# A helical minibinder for an IPExxxVDY family protein

A leucine one position from the end of the chain lies amid the binding site of this target, an IPExxxVDY family protein from a Bacteroidota bacterium, possibly a single domain of it. The binder has 66 residues and two helices. Every structure and effect on binding described here is predicted by computation, not measured.

Target sequence: MAKFTLDIEYDYDFNLIGLCCHARDYKICWSINNYLGFDFTRQDNLKLITKVSTSEFSFFYYEDEDAQQEYSLISNRGTGGLLLPEQKQADYFLKLSGPVSNKQMERLIGKLKELDIIITAFPIEVEHLKSKQNLLLE

Starting binder: NPEGETDEELEERLIRYNIAVAMVKRTERRLRRLARRLARSGDFEGAERVLEALERFSEEAERALQ

The predicted pose of the binder on its target:
């Protein structure tokens, strides 16, 4: 067997949507699954370890094998603070990896806005986020 | 704490550790899904090989993260 190594990769090739939603994580998860036909399932929480604490964030995952797309639904509000403090207005993030056109993103955001529990949904430019490495914890 | 680190060096090490743990969990999740797909398609020997690879990966990753 080849020698095992863990080479850290900072891969930001994904799309990010902020969601403003007062509902609890299981409600937003169920609503998205029901309306969009997704199959998000709860995973172990994301853990962010700092010098002073470990913060945990709700994490749900869905893979669309036909589209070769992976979706992560992640709470911005954790046990020790925010996952992305520079995006404090977002309650949740939807992270989408895989091939997707701008038109598909616009349709996805539009459908998310149709959910009665979602106050608004907006695309987030990841490149300039100071805390973007925290989006690699899933 | 490896004593003698600056605060900045410690913060960077924690960031790298957080990401490494996530990379391990992602790989484990993907291998479990592959094994399930193989089993559902009737390829039980393939599923078994994937689960064995998963176990080896998890053991090696645990050591690497220590």
């Amino acid at each position: 067997m080849a020698k095992f190594t863990l080479d850290i990769e900072y891969d930001y090739d994904f799309n990010l949507i902020g969601l403003c939603c007062h509902a609890r994580d299981y409600k937003i998860c169920w609503s998205i699954n029901n309306y969009l036909g997704f199959d998000f399932t709860r995973q172990d929480n994301l853990k962010l370890i700092t010098k002073v604490s470990t913060s945990e964030f709700s994490f749900f995952y869905y893979e669309d094998e036909d589209a070769q797309q992976e979706y992560s639904l992640i709470s911005n509000r954790g046990t020790g603070g925010l996952l992305l403090p520079e995006q404090k207005q977002a309650d949740y993030f939807l992270k989408l990896s895989g091939p997707v056109s701008n038109k598909q993103m616009e349709r996805l955001i539009g459908k998310l806005k149709e959910l009665d529990i979602i106050i608004t949904a907006f695309p987030i430019e990841v490149e300039h986020l100071k805390s973007k490495q925290n989006l690699l914890l899933e | 704490n490896p004593e003698g680190e600056t605060d900045e060096e410690l913060e960077e090490r924690l960031i790298r550790y957080n990401i490494a743990v996530a990379m391990v969990k992602r790989t484990e999740r993907r291998l479990r899904r592959l094994a399930r797909r193989l089993a559902r398609s009737g390829d039980f020997e393939g599923a078994e090989r994937v689960l064995e690879a998963l176990e080896r990966f998890s053991e090696e990753a645990e050591r690497a993260l220590q």

That leucine, target Leu137, meets the binder's first helix. The same helix runs past target strand residues Leu48 to Thr50 and brings arginines up to target Glu63, Glu65 and Glu70. The second helix touches target Phe4 and Leu6.

Each step changes the binder and is compared with the parent sequence, the best design so far.

## p.Glu11Gln

Predicted binding is about the same with p.Glu11Gln. Binder Glu11 only grazes target Lys51, whereas the neutral glutamine rests against target Thr50. Binder Leu14, Ile15 and Tyr17 lose contacts, which may offset the gain.

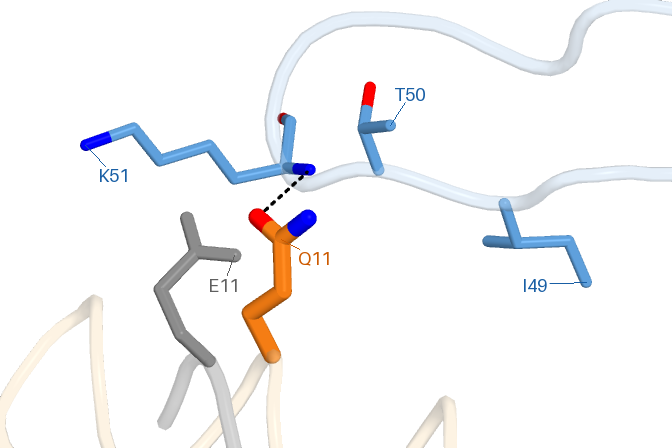
p.Glu11Gln near target Ile49, Thr50 and Lys51, with the old side chain gray, the new one orange and target residues blue. The close-ups each come from a single predicted structure, whose polar contacts are dashed; a bond that most other predictions lack is treated as absent in the text.

## p.Ala22Trp and p.Arg29Val

With p.Ala22Trp and p.Arg29Val, the design is predicted to bind far worse. In the parent, Ala22 sits against target Leu137 and Arg29 against target Tyr61; the variant has no reliable docked position. Tryptophan may be too large for an alanine's space, but either change could be responsible.

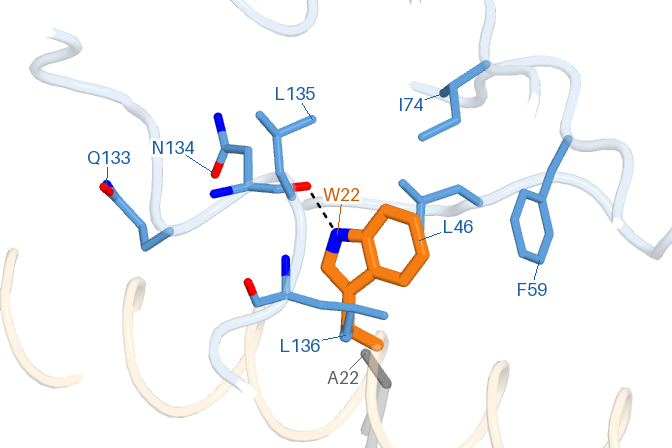
p.Ala22Trp with target residues including Leu46, Phe59 and Leu136.

## p.Arg30Tyr

The predicted effect of p.Arg30Tyr is neutral. Binder Arg30 forms a salt bridge with target Glu70, and tyrosine finds no lasting partner. That bridge appears dispensable.

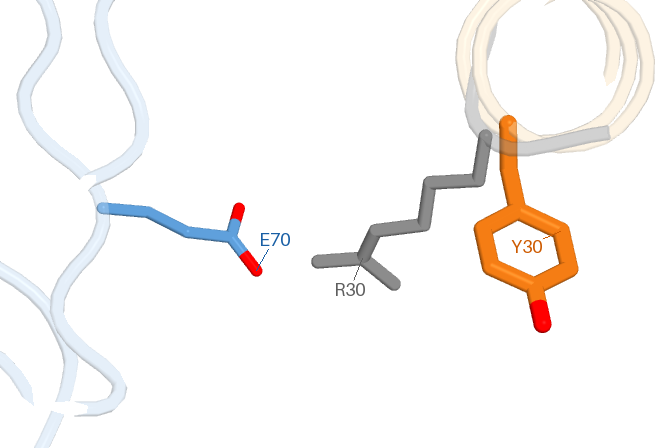
p.Arg30Tyr and target Glu70.

## p.Leu14Phe and p.Val24Leu

Together, p.Leu14Phe and p.Val24Leu are predicted to diminish binding. Binder Leu14 lies against target Thr50 and Lys51, and Val24 against target Leu6. Both replacements are hydrophobic but larger, and the complex is no longer placed with confidence. Crowding at either spot is plausible.

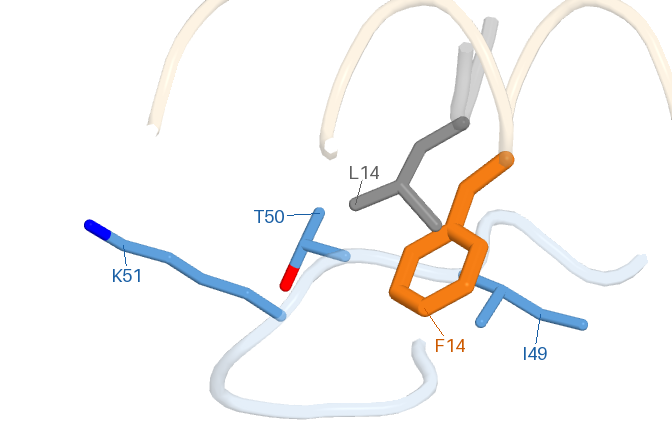
p.Leu14Phe beside target Ile49, Thr50 and Lys51.

## p.Ala61Lys and p.Ala64Ile

The pair p.Ala61Lys and p.Ala64Ile leaves predicted binding essentially unchanged. Both second-helix alanines touch target Phe4, and Ala64 also touches target Leu6; neither replacement keeps a steady contact. Binder Ile15 and Arg16 now meet that leucine, and Arg16 pairs with target Glu9, suggesting that the target's N-terminal segment can settle in different ways.

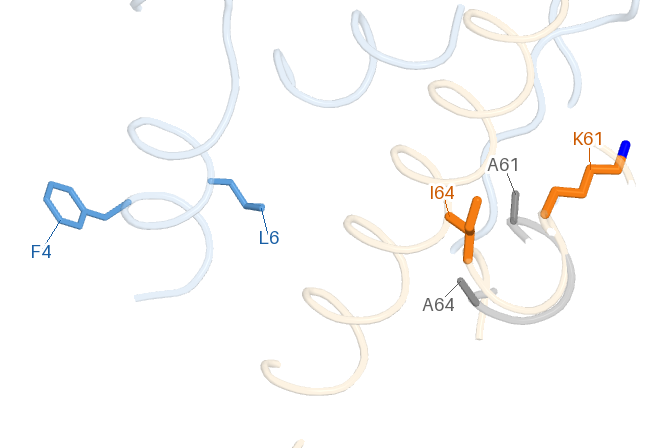
p.Ala61Lys and p.Ala64Ile with target Phe4 and Leu6.

## p.Ile15Thr and p.Arg30Ala

Combining p.Ile15Thr and p.Arg30Ala has no clear predicted effect. The smaller, more polar threonine keeps the isoleucine's contact with target Gln133. Alanine gives up the bridge to target Glu70, again at no apparent cost.

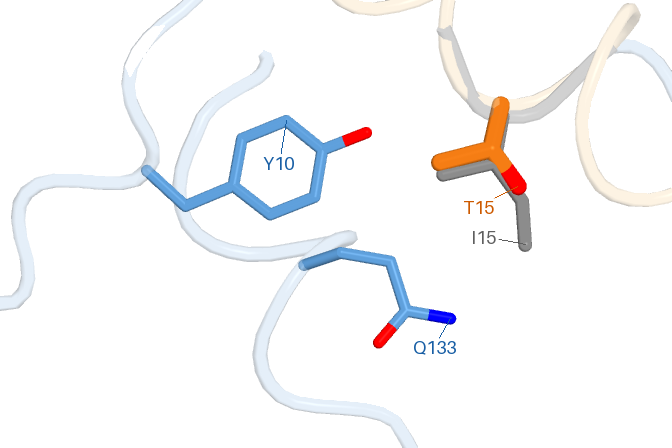
p.Ile15Thr near target Tyr10 and Gln133.

## p.Arg37Val and p.Ala64Pro

A binder carrying p.Arg37Val and p.Ala64Pro is predicted to bind about as well as the parent. Valine loses the salt bridge to target Glu65, and proline loses the contacts with target Phe4 and Leu6. Binder Ile15 and Arg16 again pick up that leucine, perhaps compensating. Proline disrupts helices, but may matter little so near the chain's end.

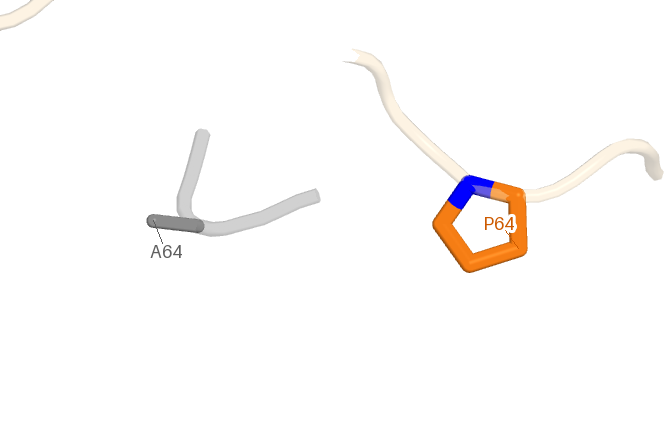
p.Ala64Pro with the old binder laid onto the new pose and no target residue close enough to draw.

## p.Ile19Val and p.Met23Tyr

For p.Ile19Val with p.Met23Tyr, the predicted effect is negative. Binder Ile19 touches target Ile8, Tyr10 and Leu136, and the shorter valine no longer reaches Ile8. Tyrosine keeps the methionine's contact with target Ile8 and adds Leu6, while binder Arg26 loses its hydrogen bond to the backbone of target Leu136. This step alone cannot separate the two changes.

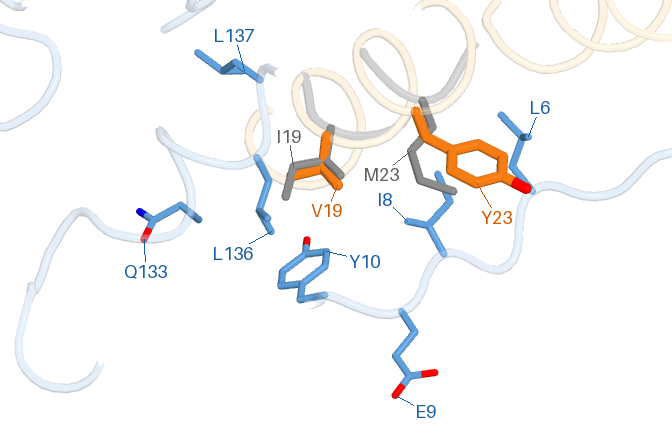
p.Ile19Val and p.Met23Tyr among target residues including Leu6, Ile8, Tyr10 and Leu136.

## p.Arg29Ile and p.Arg30Trp

Predicted binding is much weaker after p.Arg29Ile and p.Arg30Trp. The parent's arginines meet target Tyr61 and Glu70, respectively, and the variant yields no trustworthy arrangement. Since position 30 tolerates tyrosine and alanine, losing Arg29 beside this acidic surface is the likelier cause, though tryptophan's bulk could contribute.

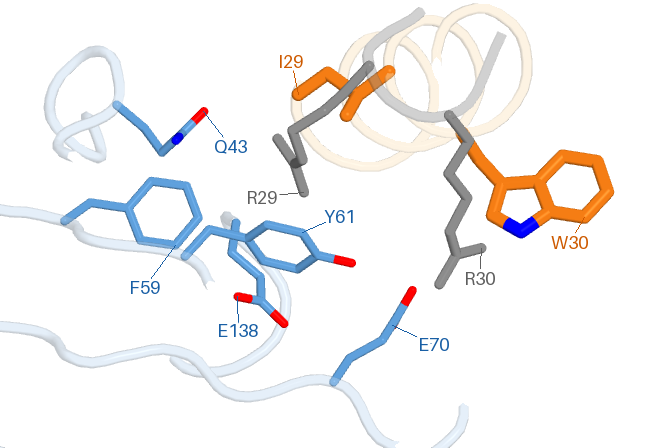
p.Arg29Ile and p.Arg30Trp with target residues including Tyr61, Glu70 and Glu138.

## p.Ala22Val

On its own, p.Ala22Val is predicted to diminish binding sharply. Alanine fits against target Leu137, but with valine the binder cannot be positioned reliably. Even a modest branched side chain seems too big here, which could also account for the tryptophan result.

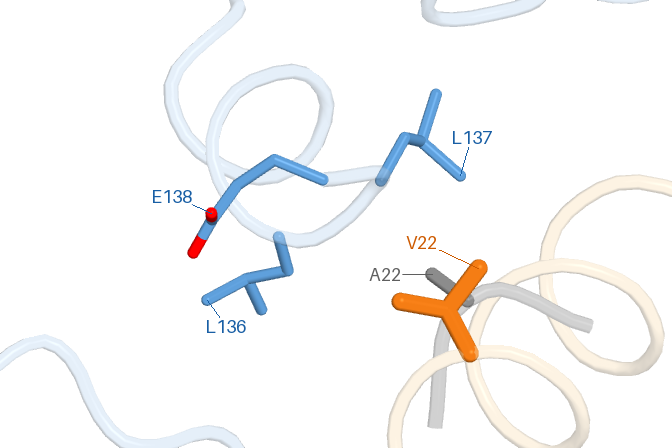
p.Ala22Val beside target Leu136, Leu137 and Glu138.

## p.Asn18Arg

The change p.Asn18Arg has a strongly negative predicted effect. Binder Asn18 nestles among target Leu48, Ile49 and Leu137 and hydrogen-bonds to the Ile49 backbone. With arginine, no dependable complex emerges. A long, charged side chain probably cannot replace a compact amide that satisfies a backbone group in hydrophobic surroundings.

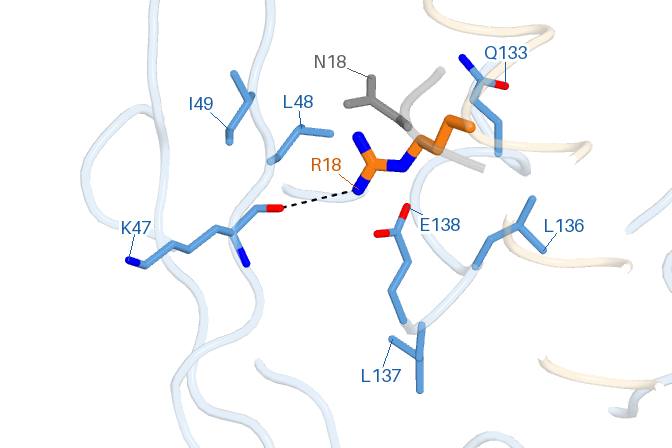
p.Asn18Arg with target residues including Leu48, Ile49 and Leu137.

## p.Met23Gln

Predicted binding holds level with p.Met23Gln. The methionine's hydrophobic contact with target Ile8 gives way to hydrogen bonds with the backbone of target Asp7 and Glu9, apparently an even trade.

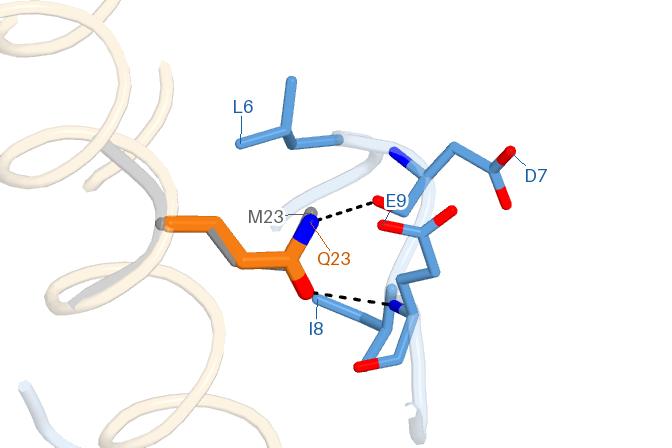
p.Met23Gln along target Leu6, Asp7, Ile8 and Glu9.

## p.Met23Tyr

By itself, p.Met23Tyr is predicted to boost binding. Like methionine, tyrosine lies against target Ile8, perhaps covering it better with its ring. The binder also shifts: Arg29 gains a hydrogen bond to target Tyr61 and Ala22 reaches target Glu138, while Asp7 loses its salt bridge to target Lys51.

This change is carried forward as the new parent sequence. It also points to p.Ile19Val as the source of the loss when the two are paired.

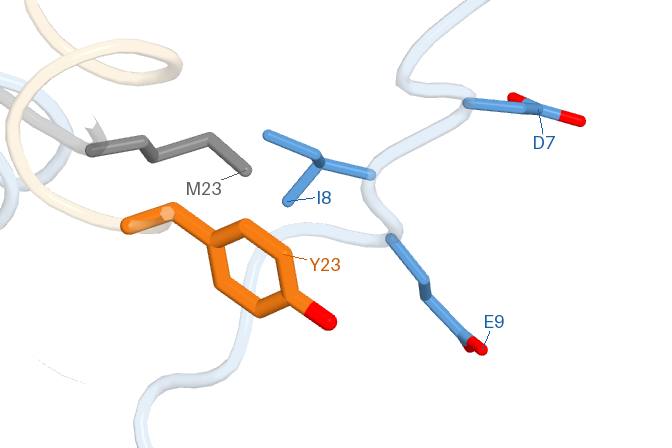
p.Met23Tyr beside target Asp7, Ile8 and Glu9.

## p.Arg29Gln and p.Arg33Thr

With p.Arg29Gln and p.Arg33Thr, the design is predicted to bind worse. In the current parent, Arg29 engages target Tyr61 and Glu70, while Arg33 forms salt bridges with target Glu63 and Glu70. Neither neutral replacement holds on to the target, and the binder moves. The acidic patch seems to need positive charge, though each arginine's share is unknown.

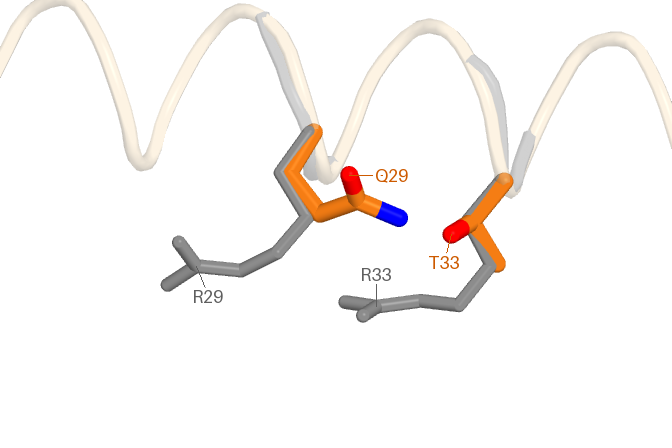
p.Arg29Gln and p.Arg33Thr with the old binder laid onto the new pose and no target residue near enough to draw.

## p.Ile19Val and p.Phe44His

Introducing p.Ile19Val and p.Phe44His gives weaker predicted binding. Valine keeps the isoleucine's contacts with target Tyr10 and Leu136 but not Gln133, and in the shifted complex binder Arg29 loses its polar bonds to target Tyr61 and Glu70. Neither residue at binder position 44 steadily touches the target. The result fits the earlier cost of shortening Ile19, although histidine may contribute.

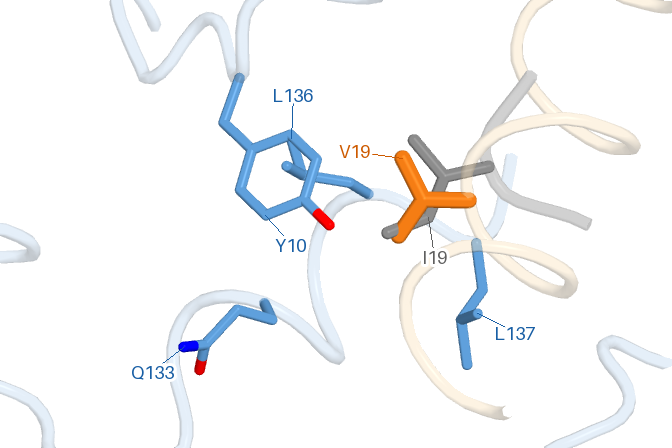
p.Ile19Val near target Tyr10, Gln133, Leu136 and Leu137.

## p.Lys25Arg

The predicted effect of p.Lys25Arg is negative. Binder Lys25 has no stable partner, while arginine hydrogen-bonds to the backbone of target Asn45. The binder shifts, gaining contacts through Leu10 and Leu14 and losing others through Asp7, Glu11 and Ala22. These exchanges do not clearly explain the loss.

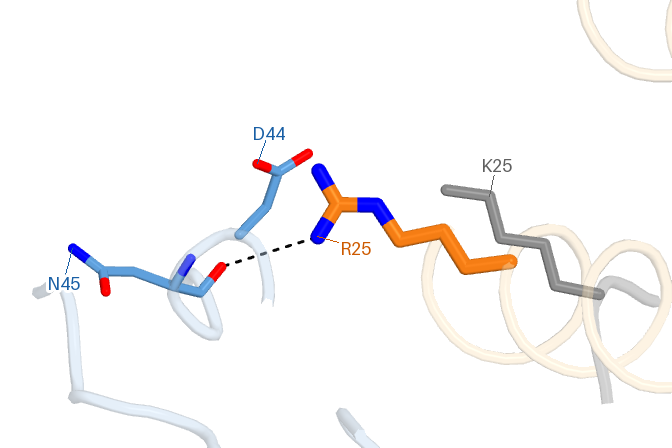
p.Lys25Arg beside target Asp44 and Asn45.

## p.Ala22Gly and p.Phe44Asp

Predicted binding is far stronger with p.Ala22Gly and p.Phe44Asp. Binder Ala22 presses against target Leu137 and Glu138, whereas glycine only brushes target Leu136 to Glu138. The binder repositions, bringing Leu10 and Leu14 back against target Lys51. Binder Asp44, like the phenylalanine before it, makes no regular contact with the target.

Removing the methyl group may make room for the target's C-terminus, consistent with the valine and tryptophan results. Neither change is tested alone, however, so the credit is uncertain. Both join the parent sequence.

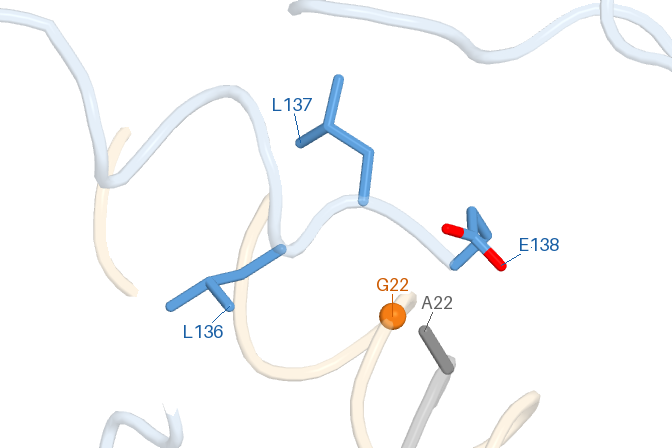
p.Ala22Gly beside target Leu136, Leu137 and Glu138.

## p.Leu14Asp and p.Arg40His

The combination of p.Leu14Asp and p.Arg40His is predicted to diminish binding. Leucine's contacts with target Thr50 and Lys51 are replaced by an aspartate that touches target Ile49 and hydrogen-bonds to the Lys51 backbone. Binder Leu10 also lets go of that lysine, and histidine loses the salt bridge from Arg40 to target Glu65. Lost hydrophobic cover, lost charge pairing or both could be responsible.

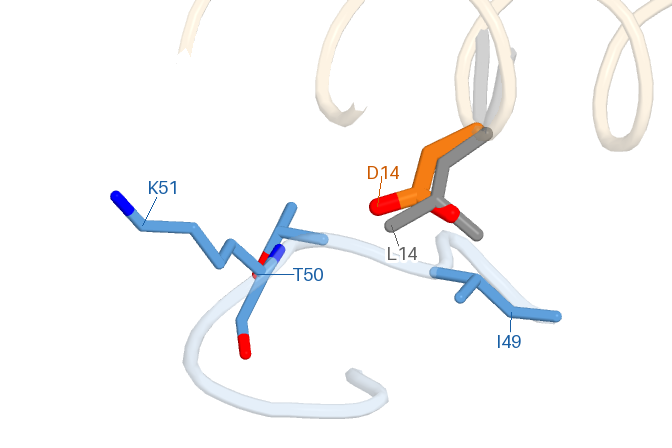
p.Leu14Asp with target Ile49, Thr50 and Lys51.

## The resulting design

The best design carries p.Ala22Gly, p.Met23Tyr and p.Phe44Asp. It is predicted to bind far better than the starting binder, with a confidently modelled interface.

Final binder: NPEGETDEELEERLIRYNIAVGYVKRTERRLRRLARRLARSGDDEGAERVLEALERFSEEAERALQ

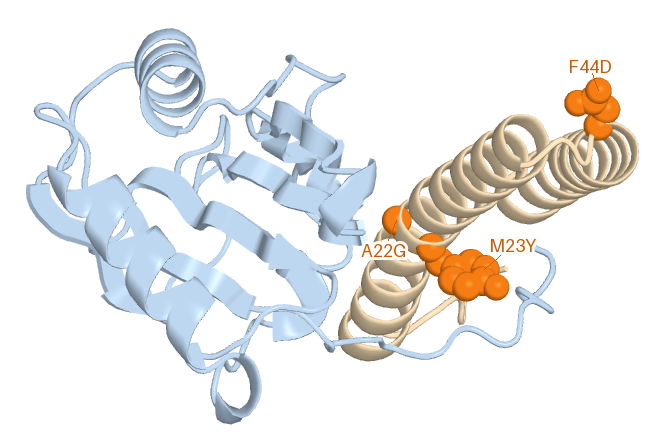
The whole final complex, with the target pale blue, the binder pale orange and side chains that differ from the start as orange spheres.

## What this target wants from a binder

The predictions favor an interface carried by the first helix. At its center, they favor asparagine at binder position 18, bonded to the backbone of target Ile49, and isoleucine over valine at 19, against target Tyr10, Gln133 and Leu136. Position 22 does best with minimal bulk beside target Leu137, with the caveat that glycine is only seen together with Asp44. At 23, tyrosine against target Ile8 outperforms methionine and glutamine.

On one flank, the predictions favor keeping binder Leu14 against target Thr50 and Lys51. On the other, they favor arginines at 29 and 33 facing target Tyr61, Glu63 and Glu70, with Arg36 and Arg40 extending the charge pairing to target Glu63 and Glu65. The evidence for both flanks comes from paired changes. Binder positions 11, 15, 30, 37, 61 and 64 appear more permissive in the starting design.

The predictions argue against enlarging position 22, placing arginine at 18 or 25, shortening Ile19, and stripping positive charge from both 29 and 33.